# Mutating a helical minibinder against a Streptomyces WXG100 protein

A tryptophan in a loop between two helices, the W of the WXG motif, marks one end of a long, largely hydrophobic site. The target is a WXG100 family type VII secretion protein from Streptomyces, possibly a single domain of it, and the binder is a 63-residue, two-helix minibinder. All structures and binding effects described here are computed, and none has been measured.

Target sequence: MGNGEFDGLSVENLRAMLANADPDKLTAAGTALGDAGPKILDIGSDLRRHVSRVDWTGEGGSAFREWAHDFALEVMRFGQFTSTVGQHVAQAGQALSETKSAMPESRGPGPRAAHEDPAAQDAERRETEEARHQMERLSSAYRAAQETMTAEQEPQFK

Starting binder: MVEKFEKELYELFEEFKDIISKPDDDDTFFDELEELEKKFKEFWKEYKQDVSDFLNKEFFGDN

Predicted structure:
């Protein structure tokens, strides 16, 4: 699905693209990730505290302590990353919910005079334009979440 | 699945805490730490891939 494909699409076409999308699943996942992030941060902080209390001196102890300290810092970085991902996923769910709510329902057949009414035609054009803008906004939110995932580097130890 | 990743992550951290509660200059001890590091790196890769796949599936469906 390219963003340029929204131009020229009817409200019915745009609704079909959203038919299988579930904003509640995205919001629930974002909330779960957001809840997990602080827990992971606390674990990393706790690990760092435990490492600093290890009573092991000498060259082997110093090398272990340095490695373990770095590992705990990477756990804390993962916690921060998880919270950020949770925020983006929740925002994507919110954007999806807003987009689905903004989509008008299919209009039933009406009197022919209503279809030829200039005011009704203008309203339909504005609805279609608004629907396309909502799809563009939704696509932007999705891309932001994906870019956050792609930008984060793997853990680096040593 | 967030529940899967929470479970795997807690298991990794419990393993880490268990290993560091018994520090030693033994090759076995350092082998355990190296394996844990490897598991965490692999977990991080799986996490990123699965979240990305979830977003793609739930946002725009199967295509």
């Amino acid at each position: 699905m390219g963003n340029g494909e929204f131009d020229g699409l009817s409200v019915e076409n745009l609704r079909a693209m959203l038919a299988n999308a579930d904003p509640d699943k995205l919001t629930a996942a974002g909330t779960a990730l957001g809840d997990a992030g602080p827990k992971i941060l606390d674990i990393g902080s706790d690990l760092r505290r435990h490492v600093s209390r290890v009573d092991w001196t000498g060259e082997g102890g110093s090398a272990f302590r340095e490695w373990a300290h770095d590992f705990a810092l990477e756990v804390m970085r993962f916690g921060q990353f998880t919270s950020t991902v949770g925020q983006h996923v929740a925002q994507a769910g919110q954007a999806l919910s807003e987009t689905k709510s903004a989509m008008p329902e299919s209009r039933g057949p009406g009197p022919r005079a209503a279809h030829e009414d200039p005011a009704a035609q203008d309203a339909e054009r504005r609805e279609t334009e608004e629907a396309r803008h909502q799809m563009e906004r939704l696509s932007s939110a999705y891309r932001a979440a994906q870019e956050t995932m792609t930008a984060e580097q793997e853990p680096q130890f040593k | 699945m967030v529940e899967k990743f929470e479970k795997e992550l807690y298991e990794l951290f419990e393993e880490f805490k268990d290993i560091i509660s018994k520090p030693d200059d033994d090759d076995t001890f350092f082998d355990e730490l190296e394996e844990l590091e490897k598991k965490f790196k692999e977990f991080w890769k799986e996490y990123k891939q699965d979240v990305s796949d979830f977003l793609n599936k739930e946002f725009f469906g199967d295509n």

Each mutant is made from, and compared with, the best design so far, called the reference. Mutations always belong to the binder.

## Lys41Gln + Phe54Ala + Leu55Lys + Phe59Leu

This mutant is a large predicted regression from the starting design, and it cannot be placed reliably on the target. In the reference, Lys41 lies against target Pro155 and Phe157, while Phe54, Leu55 and Phe59 together cover target Leu26, Ala29, Val89 and Tyr142. Shrinking two side chains and charging a third plausibly weakens this hydrophobic cluster, though no mutation is isolated.

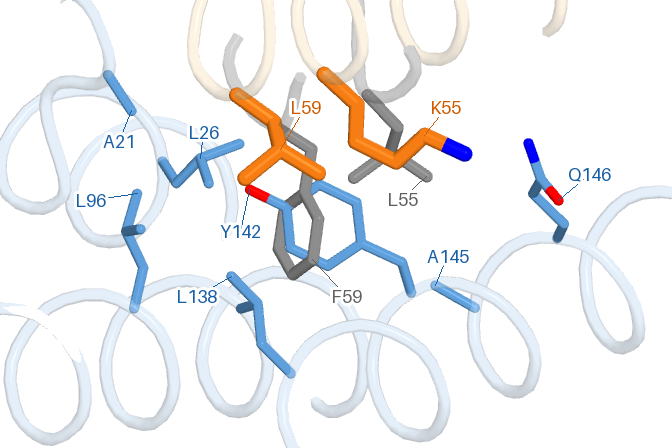
Phe59Leu and Leu55Lys near target Leu26, Leu138 and Tyr142, with old side chains gray, new ones orange and target residues blue. Each close-up shows one of several predicted models, with close polar atoms joined by dashes; some don't hold up in repeat predictions, and the text doesn't count them.

## Tyr47Arg

The predicted effect of Tyr47Arg on binding is strongly positive, and the mutant becomes the reference. On the second helix, tyrosine touches target Leu33, Phe78 and Phe81; arginine keeps only Phe78. Meanwhile, binder Phe5 on the first helix gains target Leu33, Phe78 and Thr82. The benefit may therefore come from a flexible side chain making room for a neighbouring ring.

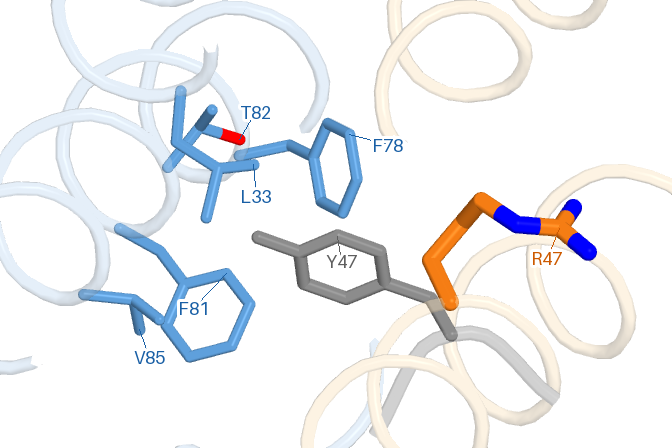
Tyr47Arg among target Leu33, Phe78, Phe81 and Thr82.

## Met1Phe + Tyr10Asp

The Met1Phe + Tyr10Asp mutant is predicted to bind much worse. The terminal phenylalanine rests on target Ala29, which methionine only grazes, while aspartate gives up the tyrosine's contact with target Ile43. These small changes do not explain so large a loss.

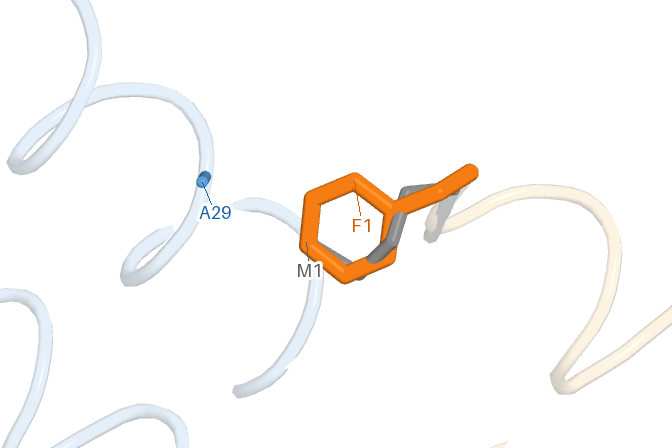
Met1Phe beside target Ala29.

## Phe13Ile + Phe29Leu

Following Phe13Ile + Phe29Leu, predicted binding is enhanced, and both mutations are carried forward. Ile13 retains target Ile43 and Leu47 but leaves Asp46; Leu29 retains target Phe64 but leaves Trp56. Binder Leu9 also regains target Phe78. Smaller aliphatic side chains may let the first helix settle better, although the two contributions cannot be separated.

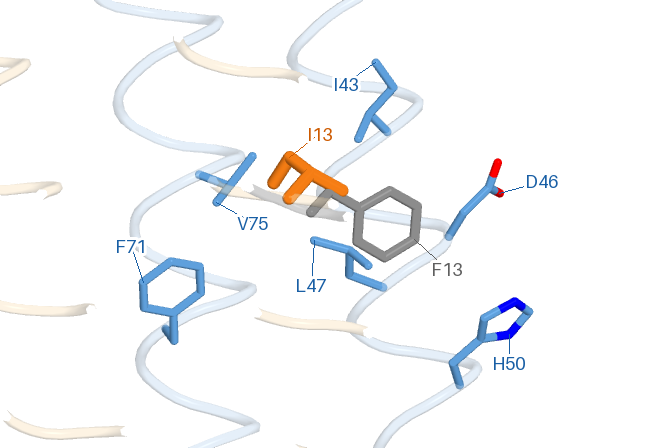
Phe13Ile near target Ile43, Asp46 and Leu47.

## Lys17Leu + Leu33Ile + Trp44Phe + Phe59Leu

These four mutations together give a predicted improvement and form the new reference. Leu17 keeps target Leu47, now with a wholly nonpolar side chain, and Ile33 keeps target Phe64 and Trp67. Phe44 remains against target Phe78 and Phe81, exchanging Arg77 for Gln153, while Leu59 exchanges target Leu138 for Leu96.

Target Trp67 also gains packing from binder Ile19 and Leu36 and a hydrogen bond from Glu37. Closer enclosure of this indole may account for the group's gain.

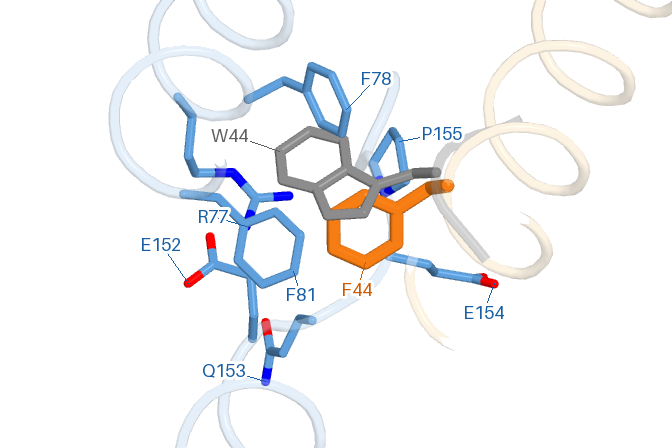
Trp44Phe near target Phe78, Phe81 and Pro155.

## Ile13Tyr + Val51Phe

The computed effect of this pair is strongly negative. Tyr13 trades target Val75 for Ile43 and a hydrogen bond to Asp46. Phe51 adds target Leu33 and Phe81 to the valine's partners, Val85 and Met149. Binder Phe5, however, loses target Phe78 and Thr82, suggesting that the added bulk displaces useful packing.

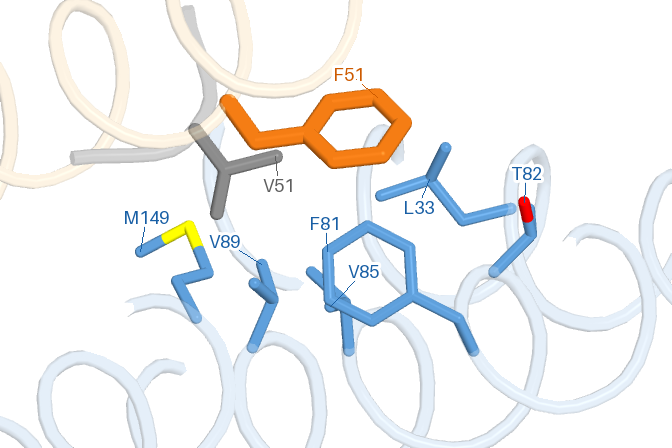
Val51Phe among target Leu33, Phe81, Val85 and Met149.

## Tyr10Gly + Leu36Phe

This mutant is expected to bind about as well as the reference, which stays unchanged. Glycine abandons target Ile43, while Phe36 touches the same target Trp67 and Phe71 as leucine. Unless the effects cancel, the Ile43 contact is dispensable and this aromatic patch accepts either hydrophobic shape.

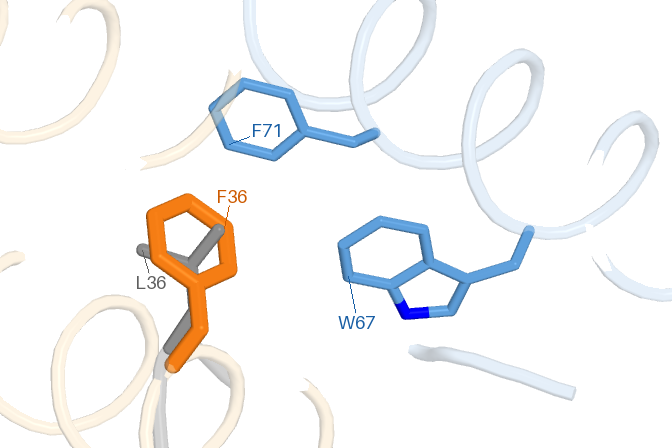
Leu36Phe beside target Trp67 and Phe71.

## Val2Ile + Leu36Val + Phe44Lys + Leu55Ser

After these mutations, predicted binding is greatly reduced and no dependable complex emerges. In the reference, Val2 meets target Ala29, Ala32 and Leu33, and Leu36 meets Trp67 and Phe71. The harsher substitutions are the likelier causes: lysine replaces the ring against target Phe78 and Phe81, and serine offers little to cover target Val89 and Tyr142.

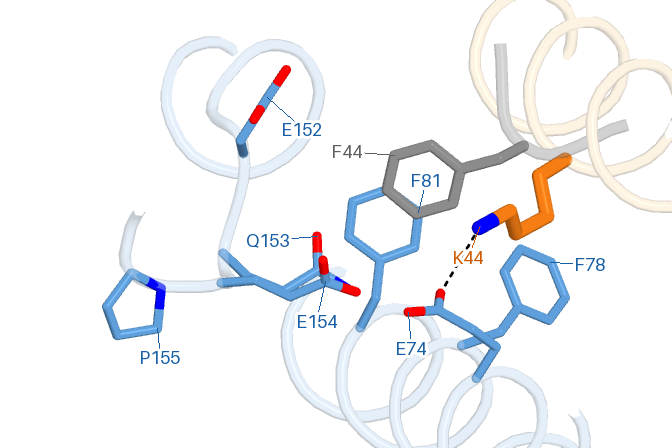
Phe44Lys near target Phe78, Phe81 and Glu152.

## Leu12Gly + Leu17Met + Ile33Phe + Glu37His

This set is a large predicted regression, leaving the binder's position uncertain. In the reference, Leu12 scarcely reaches target Phe71, Leu17 touches Leu47, and both Ile33 and Glu37 engage Trp67. Crowding that tryptophan, removing its hydrogen-bond partner or loosening the first helix with glycine could each contribute.

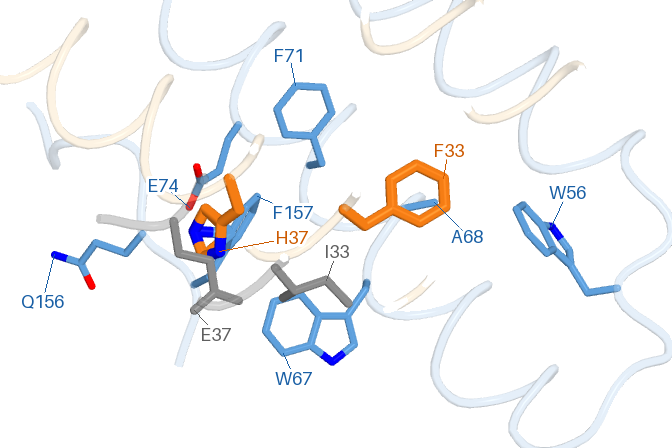
Glu37His and Ile33Phe near target Trp67, Phe71 and Phe157.

## Lys41Leu

The predicted effect of Lys41Leu is neutral, so it is not retained. Leucine still touches target Glu154 but loses the salt bridge to it, along with packing on Pro155 and Phe157. These contacts with the target's C-terminal loop apparently contribute little, perhaps because an exposed ion pair competes with water.

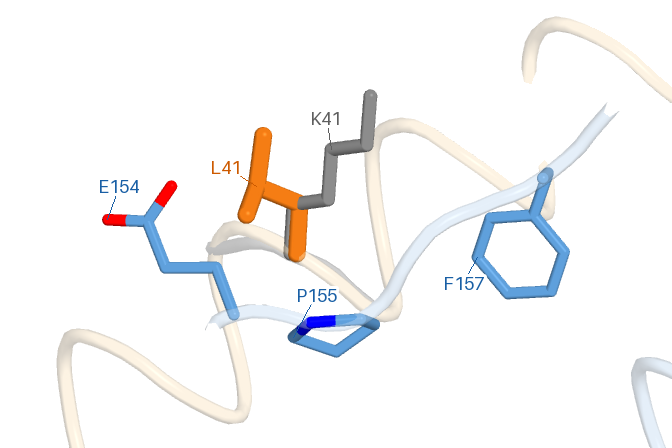
Lys41Leu beside target Glu154, Pro155 and Phe157.

## Ile33Val + Lys41Gln

This mutant is modelled as binding about equally well, and the reference stands. Val33 keeps target Trp67 but no longer reaches Phe64. Gln41 replaces the salt bridge with a hydrogen bond to the backbone of target Pro155, and binder Lys48 pairs with target Glu154 instead. This loop seems to accept several polar arrangements.

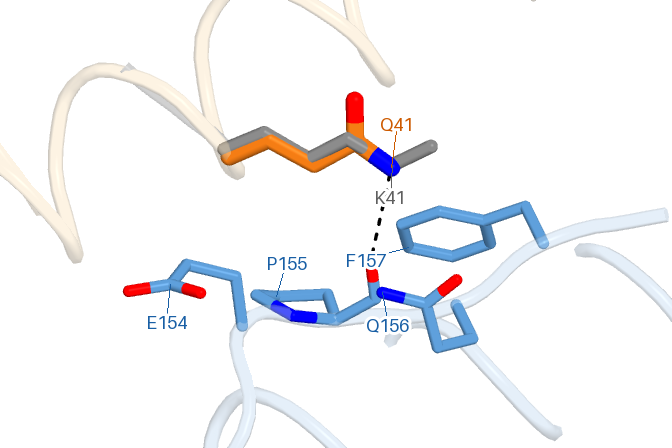
Lys41Gln beside target Glu154, Pro155 and Phe157.

## Phe16Val + Ile20Gln + Phe43Trp + Asn56Ile

Following these mutations, computed binding is sharply reduced. Val16 keeps target Trp67 and Phe71 and gains Phe64, but loses Leu47, Val51 and Ala68. Gln20 puts a polar amide against target Val54, Trp56 and Phe64, where isoleucine meets the two rings. Trp43 keeps target Phe78, and Ile56 firms up a marginal contact with Tyr142. Poorer hydrophobic filling at binder positions 16 and 20 is a plausible cause.

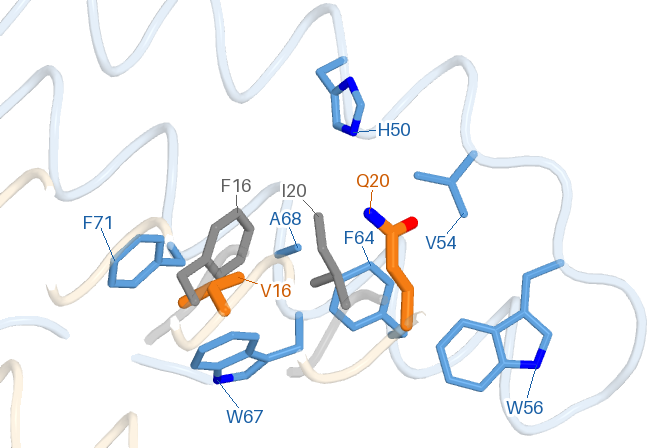
Phe16Val and Ile20Gln near target Trp56, Phe64, Trp67 and Phe71.

## Leu36Ile + Phe44Glu + Arg47Lys + Phe54Leu

This mutant falls far below the reference in predicted binding. Ile36 and Lys47 keep their predecessors' partners, and Leu54 keeps target Leu26 but loses Ala29. Glu44 retains only target Phe78 from the ring's broad footprint and sits close to target Glu74. Lost packing and like-charge repulsion make it the leading suspect.

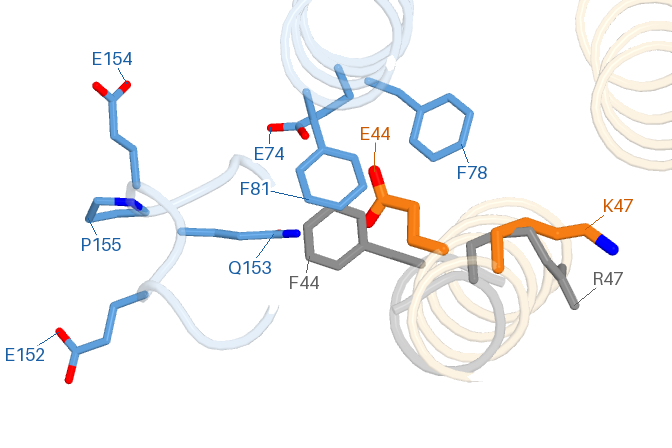
Phe44Glu and Arg47Lys near target Glu74, Phe78 and Phe81.

## Ile13Met + Glu37Leu + Lys48His + Val51Thr

The predicted effect here is strongly negative, with no trustworthy binding mode. In the reference, Glu37 hydrogen-bonds to target Trp67, and Lys48 to the backbone of target Met149 and Glu152. Leucine cannot make such bonds, and histidine may be too short. Threonine also adds a hydroxyl where valine meets target Val85 and Met149, while methionine reshapes the side chain facing target Leu47 and Val75. The causes remain entangled.

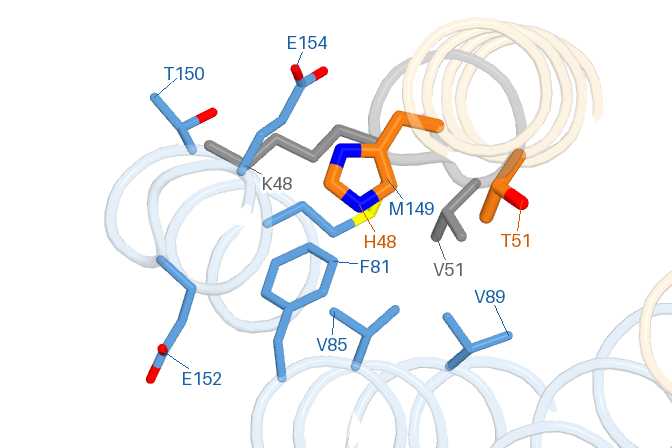
Lys48His and Val51Thr near target Val85, Met149 and Glu152.

## Lys22Met + Arg47Phe + Phe54Glu + Phe60Pro

This mutant is predicted to bind about as well and is not adopted. Met22 loses the lysine's slight touch on target Trp56 and Phe64, and Glu54 largely releases target Leu26 and Ala29. Pro60 keeps target Leu138 and Tyr142 and adds Met17 and Leu18. Phe47 extends from target Phe78 to Leu33, Phe81 and Thr82, while binder Phe5 loses Leu33 and Phe78. The two rings appear to compete for one patch, and gains may offset losses overall.

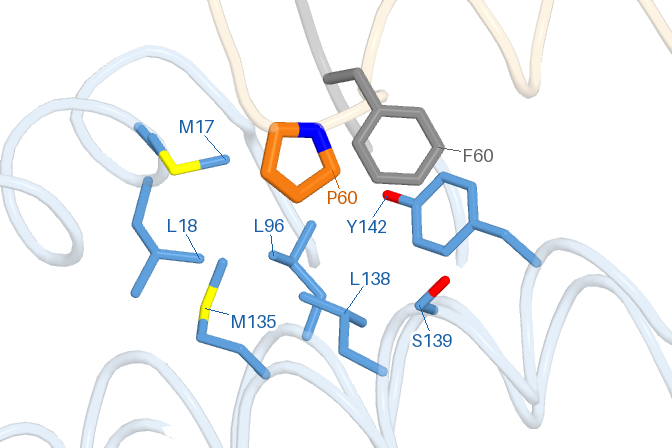
Phe60Pro near target Met17, Leu18, Leu138 and Tyr142.

## Tyr10Lys + Asp24Ala

Following Tyr10Lys + Asp24Ala, predicted binding is essentially unaltered, and the reference is kept. Lysine, like glycine earlier, gives up target Ile43. In the binder's loop, aspartate touches target Trp56 and hydrogen-bonds to the backbone of Gly58; alanine instead touches Phe64 and bonds backbone to backbone with Thr57. One arrangement seemingly substitutes for the other.

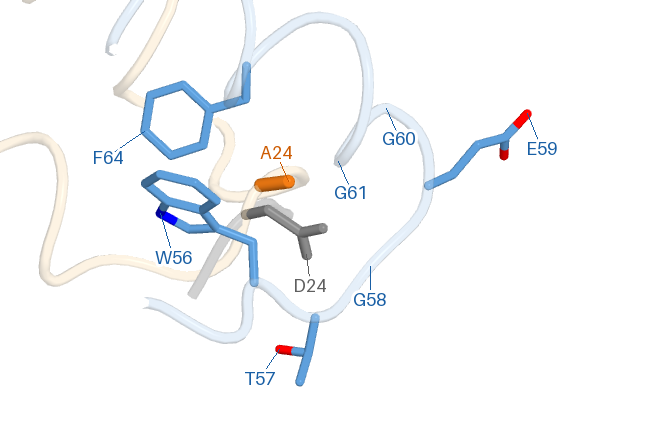
Asp24Ala near target Trp56, Thr57, Gly58 and Phe64.

## The final design

The best design carries Phe13Ile + Lys17Leu + Phe29Leu + Leu33Ile + Trp44Phe + Tyr47Arg + Phe59Leu. Its interface is modelled with confidence, and it is predicted to bind far better than the starting binder.

Final binder: MVEKFEKELYELIEEFLDIISKPDDDDTLFDEIEELEKKFKEFFKERKQDVSDFLNKELFGDN

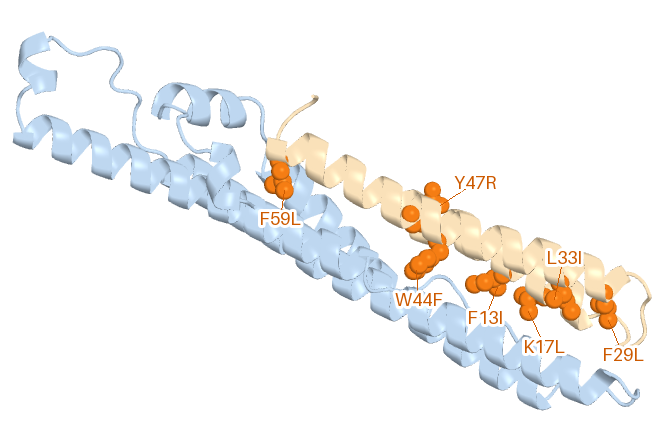
The final complex, with the target pale blue, the binder pale orange and mutated side chains as orange spheres.

## What the target wants

The predictions favor hydrophobic side chains sized to fit along both binder helices. Rings at binder positions 5, 16, 40 and 44 cover target Trp67, Phe71, Phe78 and Phe81. Aliphatic residues suit positions 13, 17, 20, 29 and 33 along the stretch from target Leu47 to Trp67, and positions 51, 55 and 59 toward target Val85, Val89 and Tyr142. Arginine at 47 is the only isolated gain, apparently by leaving room for Phe5. The hydrogen bonds of binder Glu37 and Lys48 seem worth keeping, while positions 10, 24 and 41 tolerate some variety.

Although the evidence comes from combined mutations, the predictions argue against charge at 44, polar residues at 20 and 55, a small side chain at 16, and added rings at 13 and 51.